Engineer: An arginine juts from a helix of the target, with a second right beside it. The protein is ubiquitin-like ISG15 from Diadema, possibly just one domain, and the binder is an antibody Fv.

Target: MSSNKKHPPGGNRGNEPDRKRPVPIRINNAGRTTTVDVDLGTSQDQFLDIVSDHLDIARRQMYLTFESKPLSGMASLADAGIKENGTVHVNMRLRGG

Starting design: VH: EVKLEESGGGLVQAGGSMKLSCVASGFIFSKNFMNWVRQSPEKGLEWVAEIEKPSKNTATHYAESVKGRFSISRDDSRSTVYLQMNNLRAEDTGIYYCTRIVDIHYGEMDYWGQGTSVTVSS VL: DIVLTQSPASLAVSPGQRATISCRPSESVSLLGINLLNWFQQKPGQPPKLLIYAGSNLESGVPARFTGSGSGTDFSLNIHPMEEDDIAMYFCQQSIQLPLTFGGGTKLEIK

Here is the predicted structure of the unmutated complex.
Amino acid sequence: MSSNKKHPPGGNRGNEPDRKRPVPIRINNAGRTTTVDVDLGTSQDQFLDIVSDHLDIARRQMYLTFESKPLSGMASLADAGIKENGTVHVNMRLRGG
Amino acid sequence: EVKLEESGGGLVQAGGSMKLSCVASGFIFSKNFMNWVRQSPEKGLEWVAEIEKPSKNTATHYAESVKGRFSISRDDSRSTVYLQMNNLRAEDTGIYYCTRIVDIHYGEMDYWGQGTSVTVSS
Amino acid sequence: DIVLTQSPASLAVSPGQRATISCRPSESVSLLGINLLNWFQQKPGQPPKLLIYAGSNLESGVPARFTGSGSGTDFSLNIHPMEEDDIAMYFCQQSIQLPLTFGGGTKLEIK
Repeated sequence: MSSNKKHPPGGNRGNEPDRKRPVPIRINNAGRTTTVDVDLGTSQDQFLDIVSDHLDIARRQMYLTFESKPLSGMASLADAGIKENGTVHVNMRLRGG
Repeated sequence: EVKLEESGGGLVQAGGSMKLSCVASGFIFSKNFMNWVRQSPEKGLEWVAEIEKPSKNTATHYAESVKGRFSISRDDSRSTVYLQMNNLRAEDTGIYYCTRIVDIHYGEMDYWGQGTSVTVSS
Repeated sequence: DIVLTQSPASLAVSPGQRATISCRPSESVSLLGINLLNWFQQKPGQPPKLLIYAGSNLESGVPARFTGSGSGTDFSLNIHPMEEDDIAMYFCQQSIQLPLTFGGGTKLEIK
């Protein structure tokens, strides 16, 4: 347990006595769409890890949005309103500097 | 309680090498981005390097002034981050702090070690 | 690289009065309505200590007399009322992009 709870976790990561089945989520990066299968109980922070590995883009170089709102923190994908076949956008974080 | 403890600093000749260590406790090390920041009277606080949370290809990032000379690494089984410093220059002199970032979105460095002093003599 | 210009470089304030420290990034540090600018206090012989994150959020355990405000390219740290314990260097830092950069610092003293 970390003492890093300054950003309140949103959403309901309640009991998970059994695993939910992964669903396809569309990942749009610069107009090109690919798909990852993910359990909607996954935290938004962990989802950044999954997308980073999927696209081979460092976490530092991007940020994710759903319906124009950033995905971050310990709230789940379901808490962000993401459902099967929902589209998450990849945005490049680094500026030419 | 969160604790970061740097070690390995000292006096070194220009062109030499030195390896710094930072041992962490009180948090889940593998869920954290780890950073080195140095401080000198001439340049103030200067970010040096960052290593991301572990992944298949754990990403590392460097300030331009140290790229190619410094290497950041982590050993999560020992909750330790390292900074290998090669081909040291006088301008690398300073106090080196280890710090963490939990949430990359906000990027705040909420805990810092006490620092380890590095002096590079000509 | 984003340059953070702090002013003034040095400030002397009487106890009980207000201290205001400015930080001006060379380009916007706001992302989707979130100000990615942090404030640190550093006392002699100590590491920096986080005071304010994301422009205006008070770090746990930091007294409420510290307030952060601003957006984009214009930020302020206010200390009111000023206390002797607040004698320190103060730094701003942007976290919107690499390289992470810090302001040059503001020295706060008792007048």

What holds those arginines?

Analyst: Target Arg59 forms a salt bridge with VH Glu52, and target Arg60 with VH Glu50. Numbering runs sequentially along each chain, and residues without VH or VL belong to the target. Nothing is measured in a lab: structures are computed, and each effect is judged from the predicted interface.

Engineer: VH Val102, in CDR-H3, rests against Asn4. What does VH p.Val102Leu do?

Analyst: The candidate ranks about level with the start, which stays the working design. Leucine finds no lasting partner, suggesting that this contact matters little.

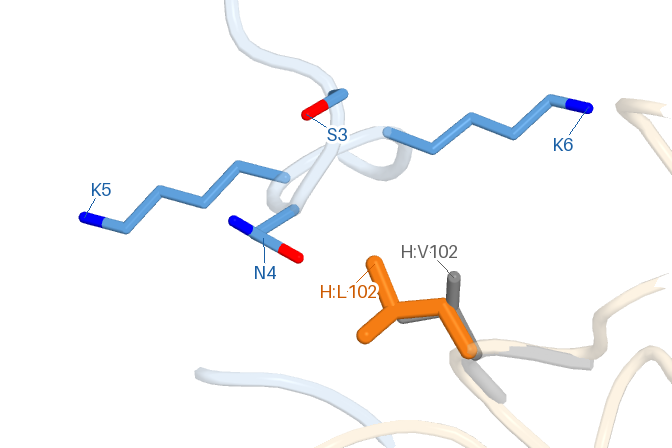
VH p.Val102Leu with target Asn4 and Lys6; close-ups show the old side chain gray, the new orange and target residues blue. Only one of the repeated predictions is pictured each time, with dashes for its possible hydrogen bonds; a bond that most other predictions lack is treated as absent in the text.

Engineer: Its neighbour VH Asp103 touches His7. How about VH p.Asp103Glu?

Analyst: Predicted affinity decreases sharply, and no reliable pose emerges. The charge is unchanged, so the extra length may be responsible.

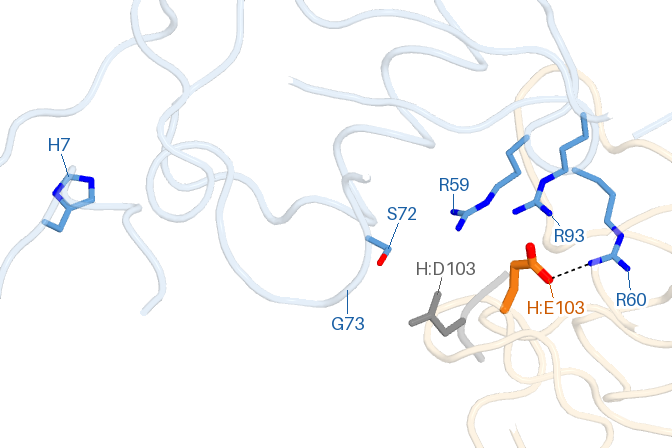
VH p.Asp103Glu with target His7, Ser72 and Arg93.

Engineer: VH Lys56, in CDR-H2, only grazes Asp53. And VH p.Lys56Arg?

Analyst: It ranks far lower, with no dependable placement. So faint an original contact doesn't explain the drop.

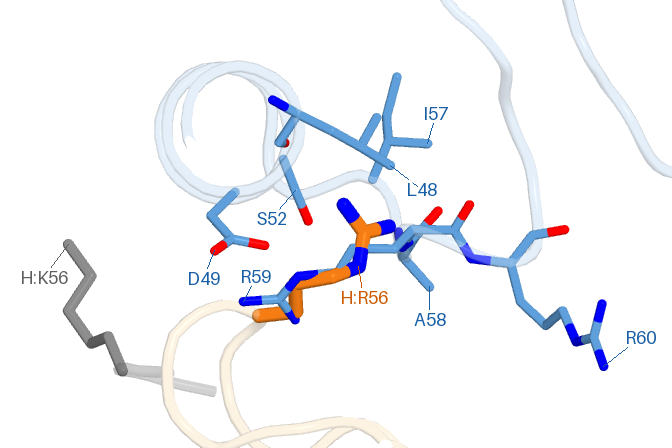
VH p.Lys56Arg laid onto the earlier pose, with target Asp49, Ser52 and Arg59.

Engineer: VH Ile104, in CDR-H3, lies against Arg60. What comes of VH p.Ile104Arg?

Analyst: The modelled interface deteriorates badly, leaving the pose uncertain. Isoleucine probably suits the hydrocarbon stem of Arg60 better than a charged side chain does.

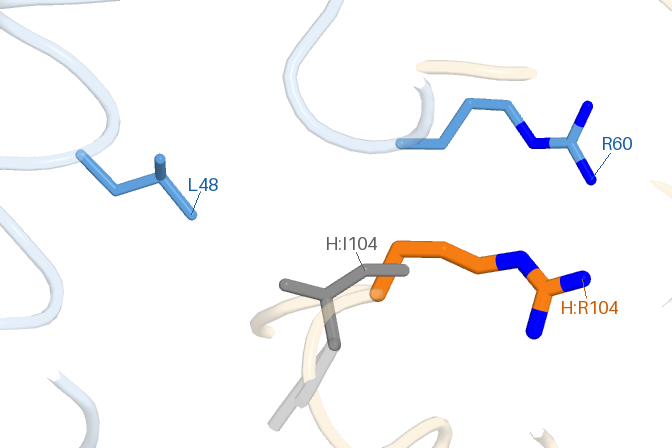
VH p.Ile104Arg with target Leu48 and Arg60.

Engineer: In CDR-L1, VL Leu32 touches Tyr63 and Pro70. How does VL p.Leu32Pro fare?

Analyst: It underperforms in silico. Proline keeps Tyr63 but loses Pro70, and VH Lys53 loses its backbone hydrogen bond to Arg59. A short, rigid ring may cover this hydrophobic patch poorly.

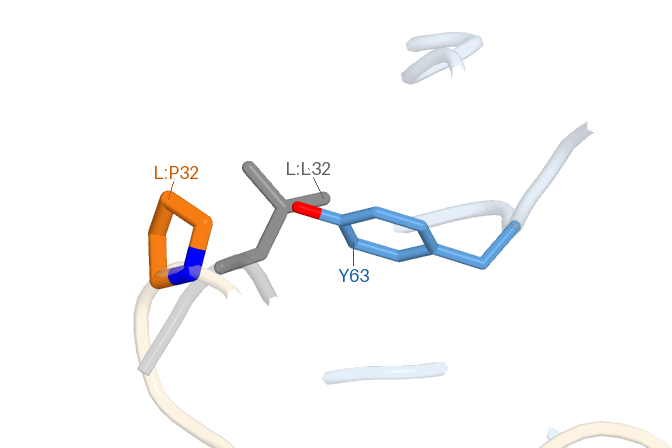
VL p.Leu32Pro with target Tyr63, the old binder laid onto the new pose.

Engineer: VH Lys53, in CDR-H2, makes salt bridges with Asp45 and Asp49 while lying against Arg59. What about VH p.Lys53Trp?

Analyst: Predicted affinity decreases steeply. Tryptophan touches Arg59 and hydrogen-bonds to Asp49, but the salt bridges vanish, as does the contact between VH Ile104 and Arg60. These helical aspartates seem to want a positive partner.

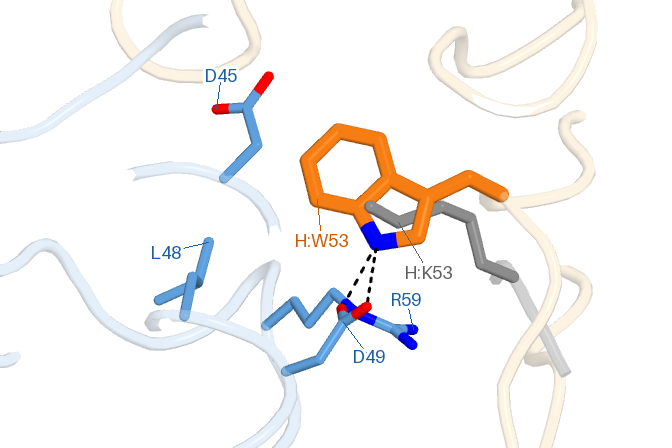
VH p.Lys53Trp with target Asp45, Asp49 and Arg59.

Engineer: Back to VH Ile104, against Arg60: what does VH p.Ile104Asp give?

Analyst: A far lower rank and no trustworthy pose. Since either charge fares badly here, nonpolar contact probably counts for more than pairing with the arginine.

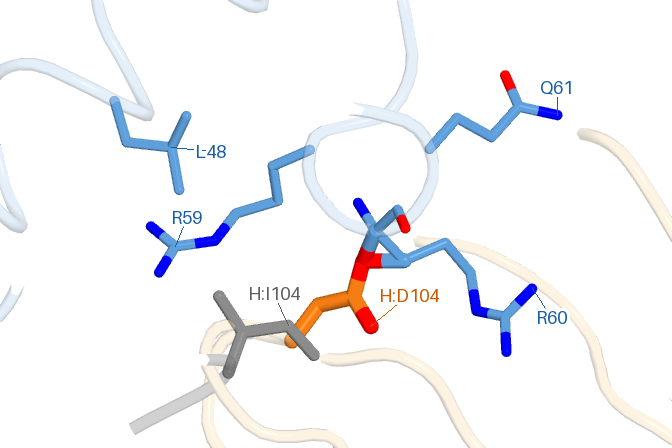
VH p.Ile104Asp with target Leu48, Arg59 and Arg60.

Engineer: And VH p.Asp103Tyr, replacing the aspartate beside His7?

Analyst: This candidate underperforms heavily in silico and cannot be placed with confidence. Glutamate and tyrosine are both larger than aspartate, so size may matter, though no contacts confirm it.

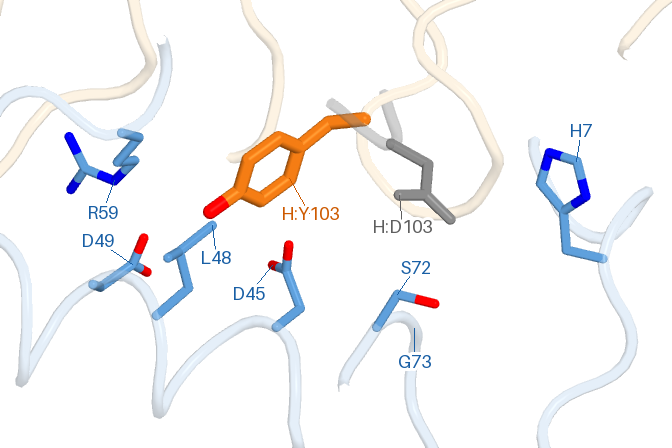
VH p.Asp103Tyr laid onto the earlier pose, with target His7, Asp45 and Ser72.

Engineer: What if VH Lys53, bridging Asp45 and Asp49, undergoes p.Lys53Arg?

Analyst: The modelled interface improves, and this becomes the working design. Arginine keeps the Asp49 salt bridge and trades the one with Asp45 for a hydrogen bond to that residue's backbone. VH Lys56 also gains a backbone hydrogen bond with Asp53. The broad guanidinium group likely supplies both charge and extra hydrogen-bonding reach, despite the like charge of Arg59 nearby.

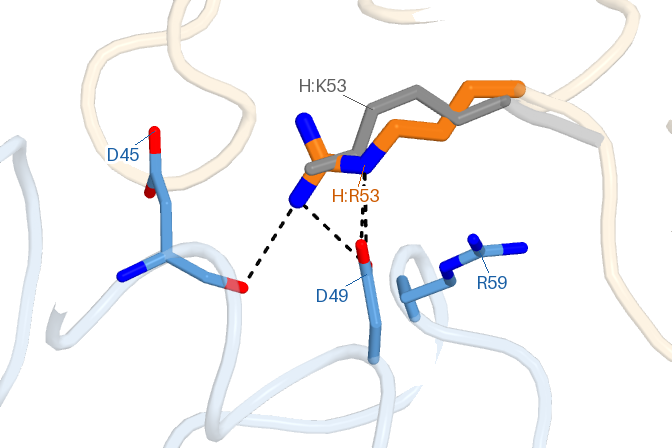
VH p.Lys53Arg with target Asp45, Asp49 and Arg59.

Engineer: Next come VL p.Leu32Val, p.Glu59His and p.Ile96Val together. The leucine touches Tyr63 and Pro70, the CDR-L2 glutamate pairs with Lys6, and the CDR-L3 isoleucine has a backbone hydrogen bond with Arg93. What happens?

Analyst: Predicted affinity increases, so all three enter the working design. VL Val32 keeps both partners and adds Thr65, VL His59 has no persistent contact, and VL Val96 retains its bond. VL Ser95 gains a backbone bond with Arg93, while CDR-H3 lets go of His7. Valine may fit the patch more snugly, but no single mutation can take the credit.

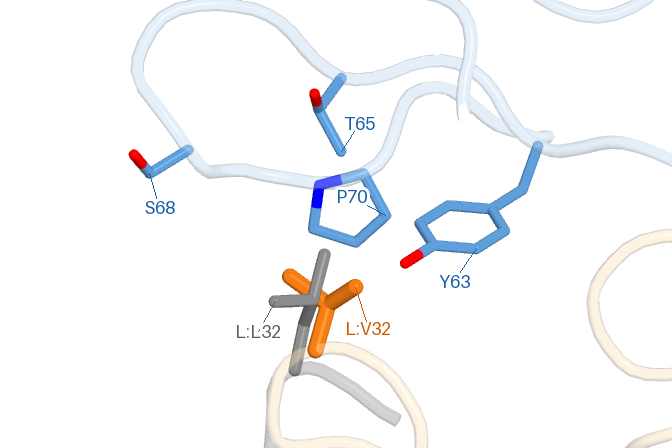
VL p.Leu32Val with target Tyr63, Thr65 and Pro70.

Engineer: VH Ile104 still leans on Arg60. How does VH p.Ile104Gln compare?

Analyst: It ranks far lower. Glutamine touches both arginines and hydrogen-bonds to Arg59, but VH Glu52 loses its bonds to their backbone. Even a neutral polar group here seems to unsettle that grip.

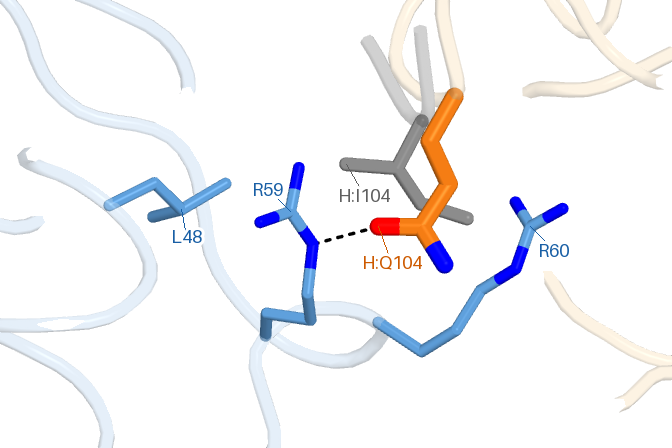
VH p.Ile104Gln with target Leu48, Arg59 and Arg60.

Engineer: Take VH p.Arg53Pro, VH p.Ile104Tyr and VL p.Ile34Val. The arginine engages Asp45, Asp49 and Arg59, VH Ile104 meets Arg60, and VL Ile34 brushes Pro70. The result?

Analyst: The modelled interface deteriorates severely, with no credible pose. Losing the positive charge and enlarging VH Ile104 are both plausible causes, but they can't be separated.

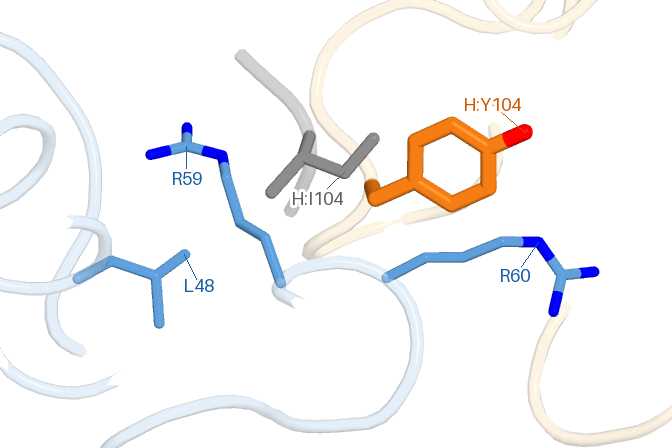
VH p.Ile104Tyr with target Leu48, Arg59 and Arg60.

Engineer: VH Ser55 hydrogen-bonds to Arg59, while VH Ile104 and VL Leu98 flank Arg60. What about VH p.Ser55Gly, VH p.Ile104Thr and VL p.Leu98Ile?

Analyst: Together they underperform in silico. VL Ile98 still meets Arg60, but glycine only skims Asp53 and Arg59, and threonine holds no regular contact. A weaker hold on the arginine pair may explain it, without singling out one mutation.

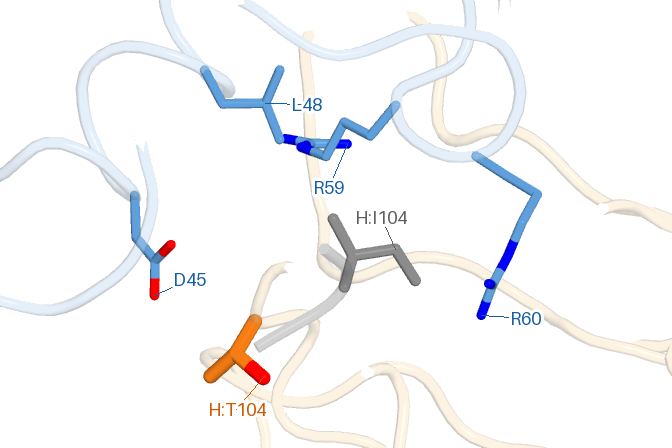
VH p.Ile104Thr with target Leu48, Arg59 and Arg60.

Engineer: Now VH p.Glu52Lys, VH p.Ile104Asp and VL p.Val32Thr. The glutamate pairs with Arg59 and bonds to both arginines' backbone, the isoleucine touches Arg60, and the valine covers Tyr63, Thr65 and Pro70. Where does that land?

Analyst: Far lower in rank, with the pose unresolved. VH p.Ile104Asp already does that alone in an earlier design. Lysine facing Arg59 may add repulsion, and threonine's effect is unknown.

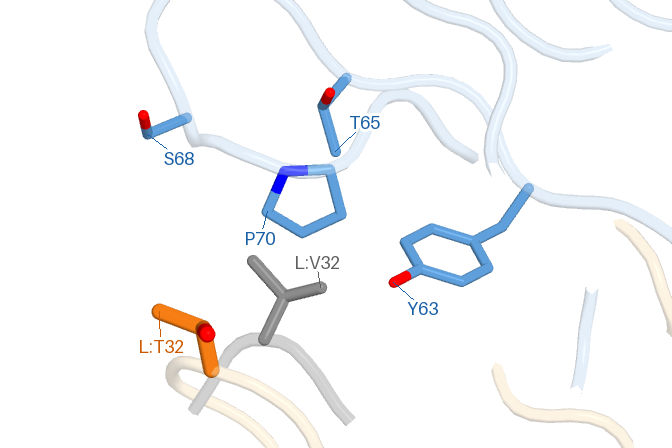
VL p.Val32Thr laid onto the earlier pose, with target Tyr63, Thr65 and Pro70.

Engineer: In CDR-L3, VL Gln97 now sits against Leu94. And VL p.Gln97Leu?

Analyst: Predicted affinity is essentially unchanged, so the working design stands. Leucine touches Arg93 as well as Leu94, but this spot by the target's C-terminal tail seems to accept either side chain.

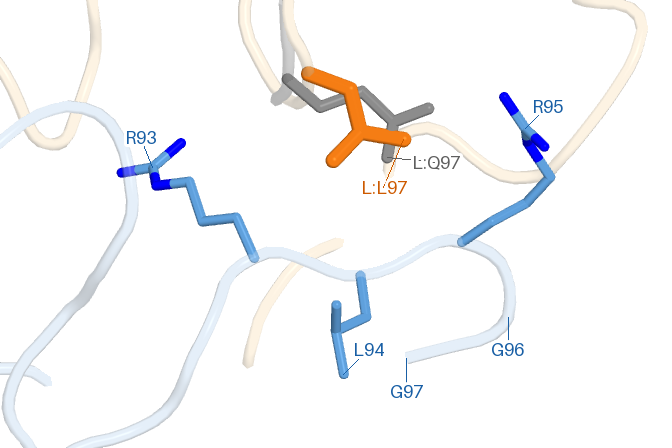
VL p.Gln97Leu with target Arg93, Leu94 and Arg95.

Engineer: VH His105, in CDR-H3, contacts Pro70 and Ser72, with a backbone hydrogen bond to Arg93. What does VH p.His105Phe do?

Analyst: It outperforms the working design in silico and replaces it. Phenylalanine keeps Pro70 and the backbone bond, and swaps Ser72 for Tyr63. Nearby, VH Asp103 bonds to Ser72, the VH Ile104 backbone bonds to Arg93, and VL Ile34 settles against Pro70. A nonpolar ring probably matches the tyrosine and proline rings better than histidine does.

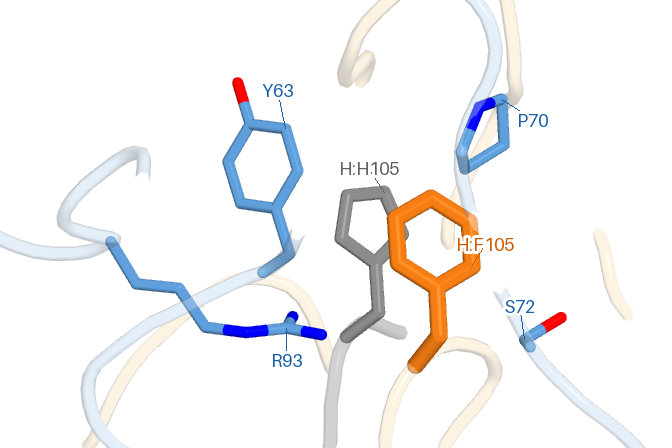
VH p.His105Phe with target Tyr63, Pro70, Ser72 and Arg93.

Engineer: Consider VH p.Glu52Asp, p.Asp103Tyr and p.Tyr106Ser. The glutamate grips Arg59 and the backbone there, the aspartate bonds to Ser72 near the like-charged Asp45, and the tyrosine grazes Ser72. How do they fare?

Analyst: The candidate ranks lower. VH Asp52 keeps the Arg59 salt bridge but loses the backbone bonds, perhaps being too short. VH Tyr103 lies against Asp45, Gly73 and Met74 without bonding to Ser72, and VH Ser106 has no stable partner. The blame can't be divided.

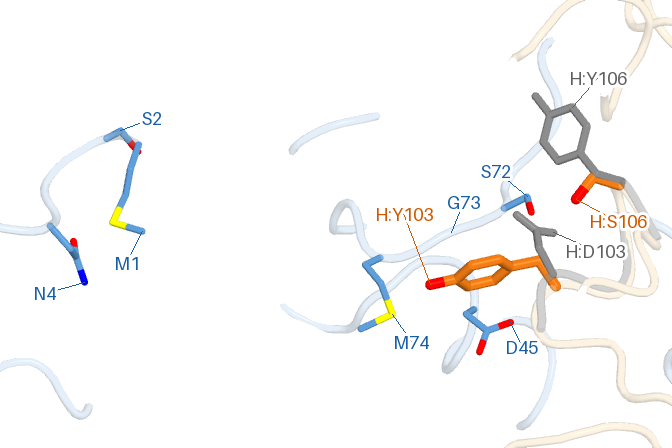
VH p.Asp103Tyr and p.Tyr106Ser with target Asp45, Ser72, Gly73 and Met74.

Engineer: Which design is best overall?

Analyst: The one carrying VH p.Lys53Arg and p.His105Phe with VL p.Leu32Val, p.Glu59His and p.Ile96Val. It ranks far higher than the start, and its interface is predicted with confidence.

Final design: VH: EVKLEESGGGLVQAGGSMKLSCVASGFIFSKNFMNWVRQSPEKGLEWVAEIERPSKNTATHYAESVKGRFSISRDDSRSTVYLQMNNLRAEDTGIYYCTRIVDIFYGEMDYWGQGTSVTVSS VL: DIVLTQSPASLAVSPGQRATISCRPSESVSLVGINLLNWFQQKPGQPPKLLIYAGSNLHSGVPARFTGSGSGTDFSLNIHPMEEDDIAMYFCQQSVQLPLTFGGGTKLEIK

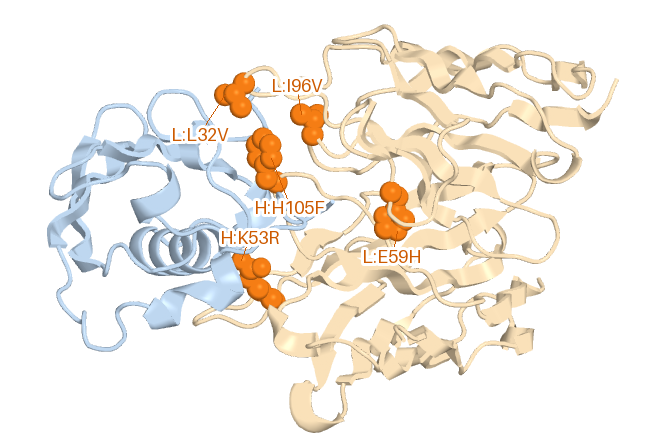
The final complex, target pale blue and binder pale orange, with side chains that differ from the start as orange spheres.

Engineer: So what does this target want from a binder?

Analyst: The predictions favor acidic partners for the arginine pair: VH Glu50 for Arg60, and VH Glu52, long enough to reach the backbone, for Arg59. Beside Arg60 they favor the nonpolar VH Ile104, and facing Asp45 and Asp49 a positive charge, with VH Arg53 ahead of lysine. Tyr63 and Pro70 suit hydrophobic cover from VH Phe105, VL Leu31, VL Val32 and VL Ile34, while Arg93 takes backbone hydrogen bonds from both CDR3 loops. Contacts with the N-terminal tail appear dispensable.

They disfavor charged or polar replacements for VH Ile104, larger residues in place of VH Asp103, tryptophan at VH position 53 and proline at VL position 32. Even conservative swaps need checking, as VH p.Lys56Arg shows.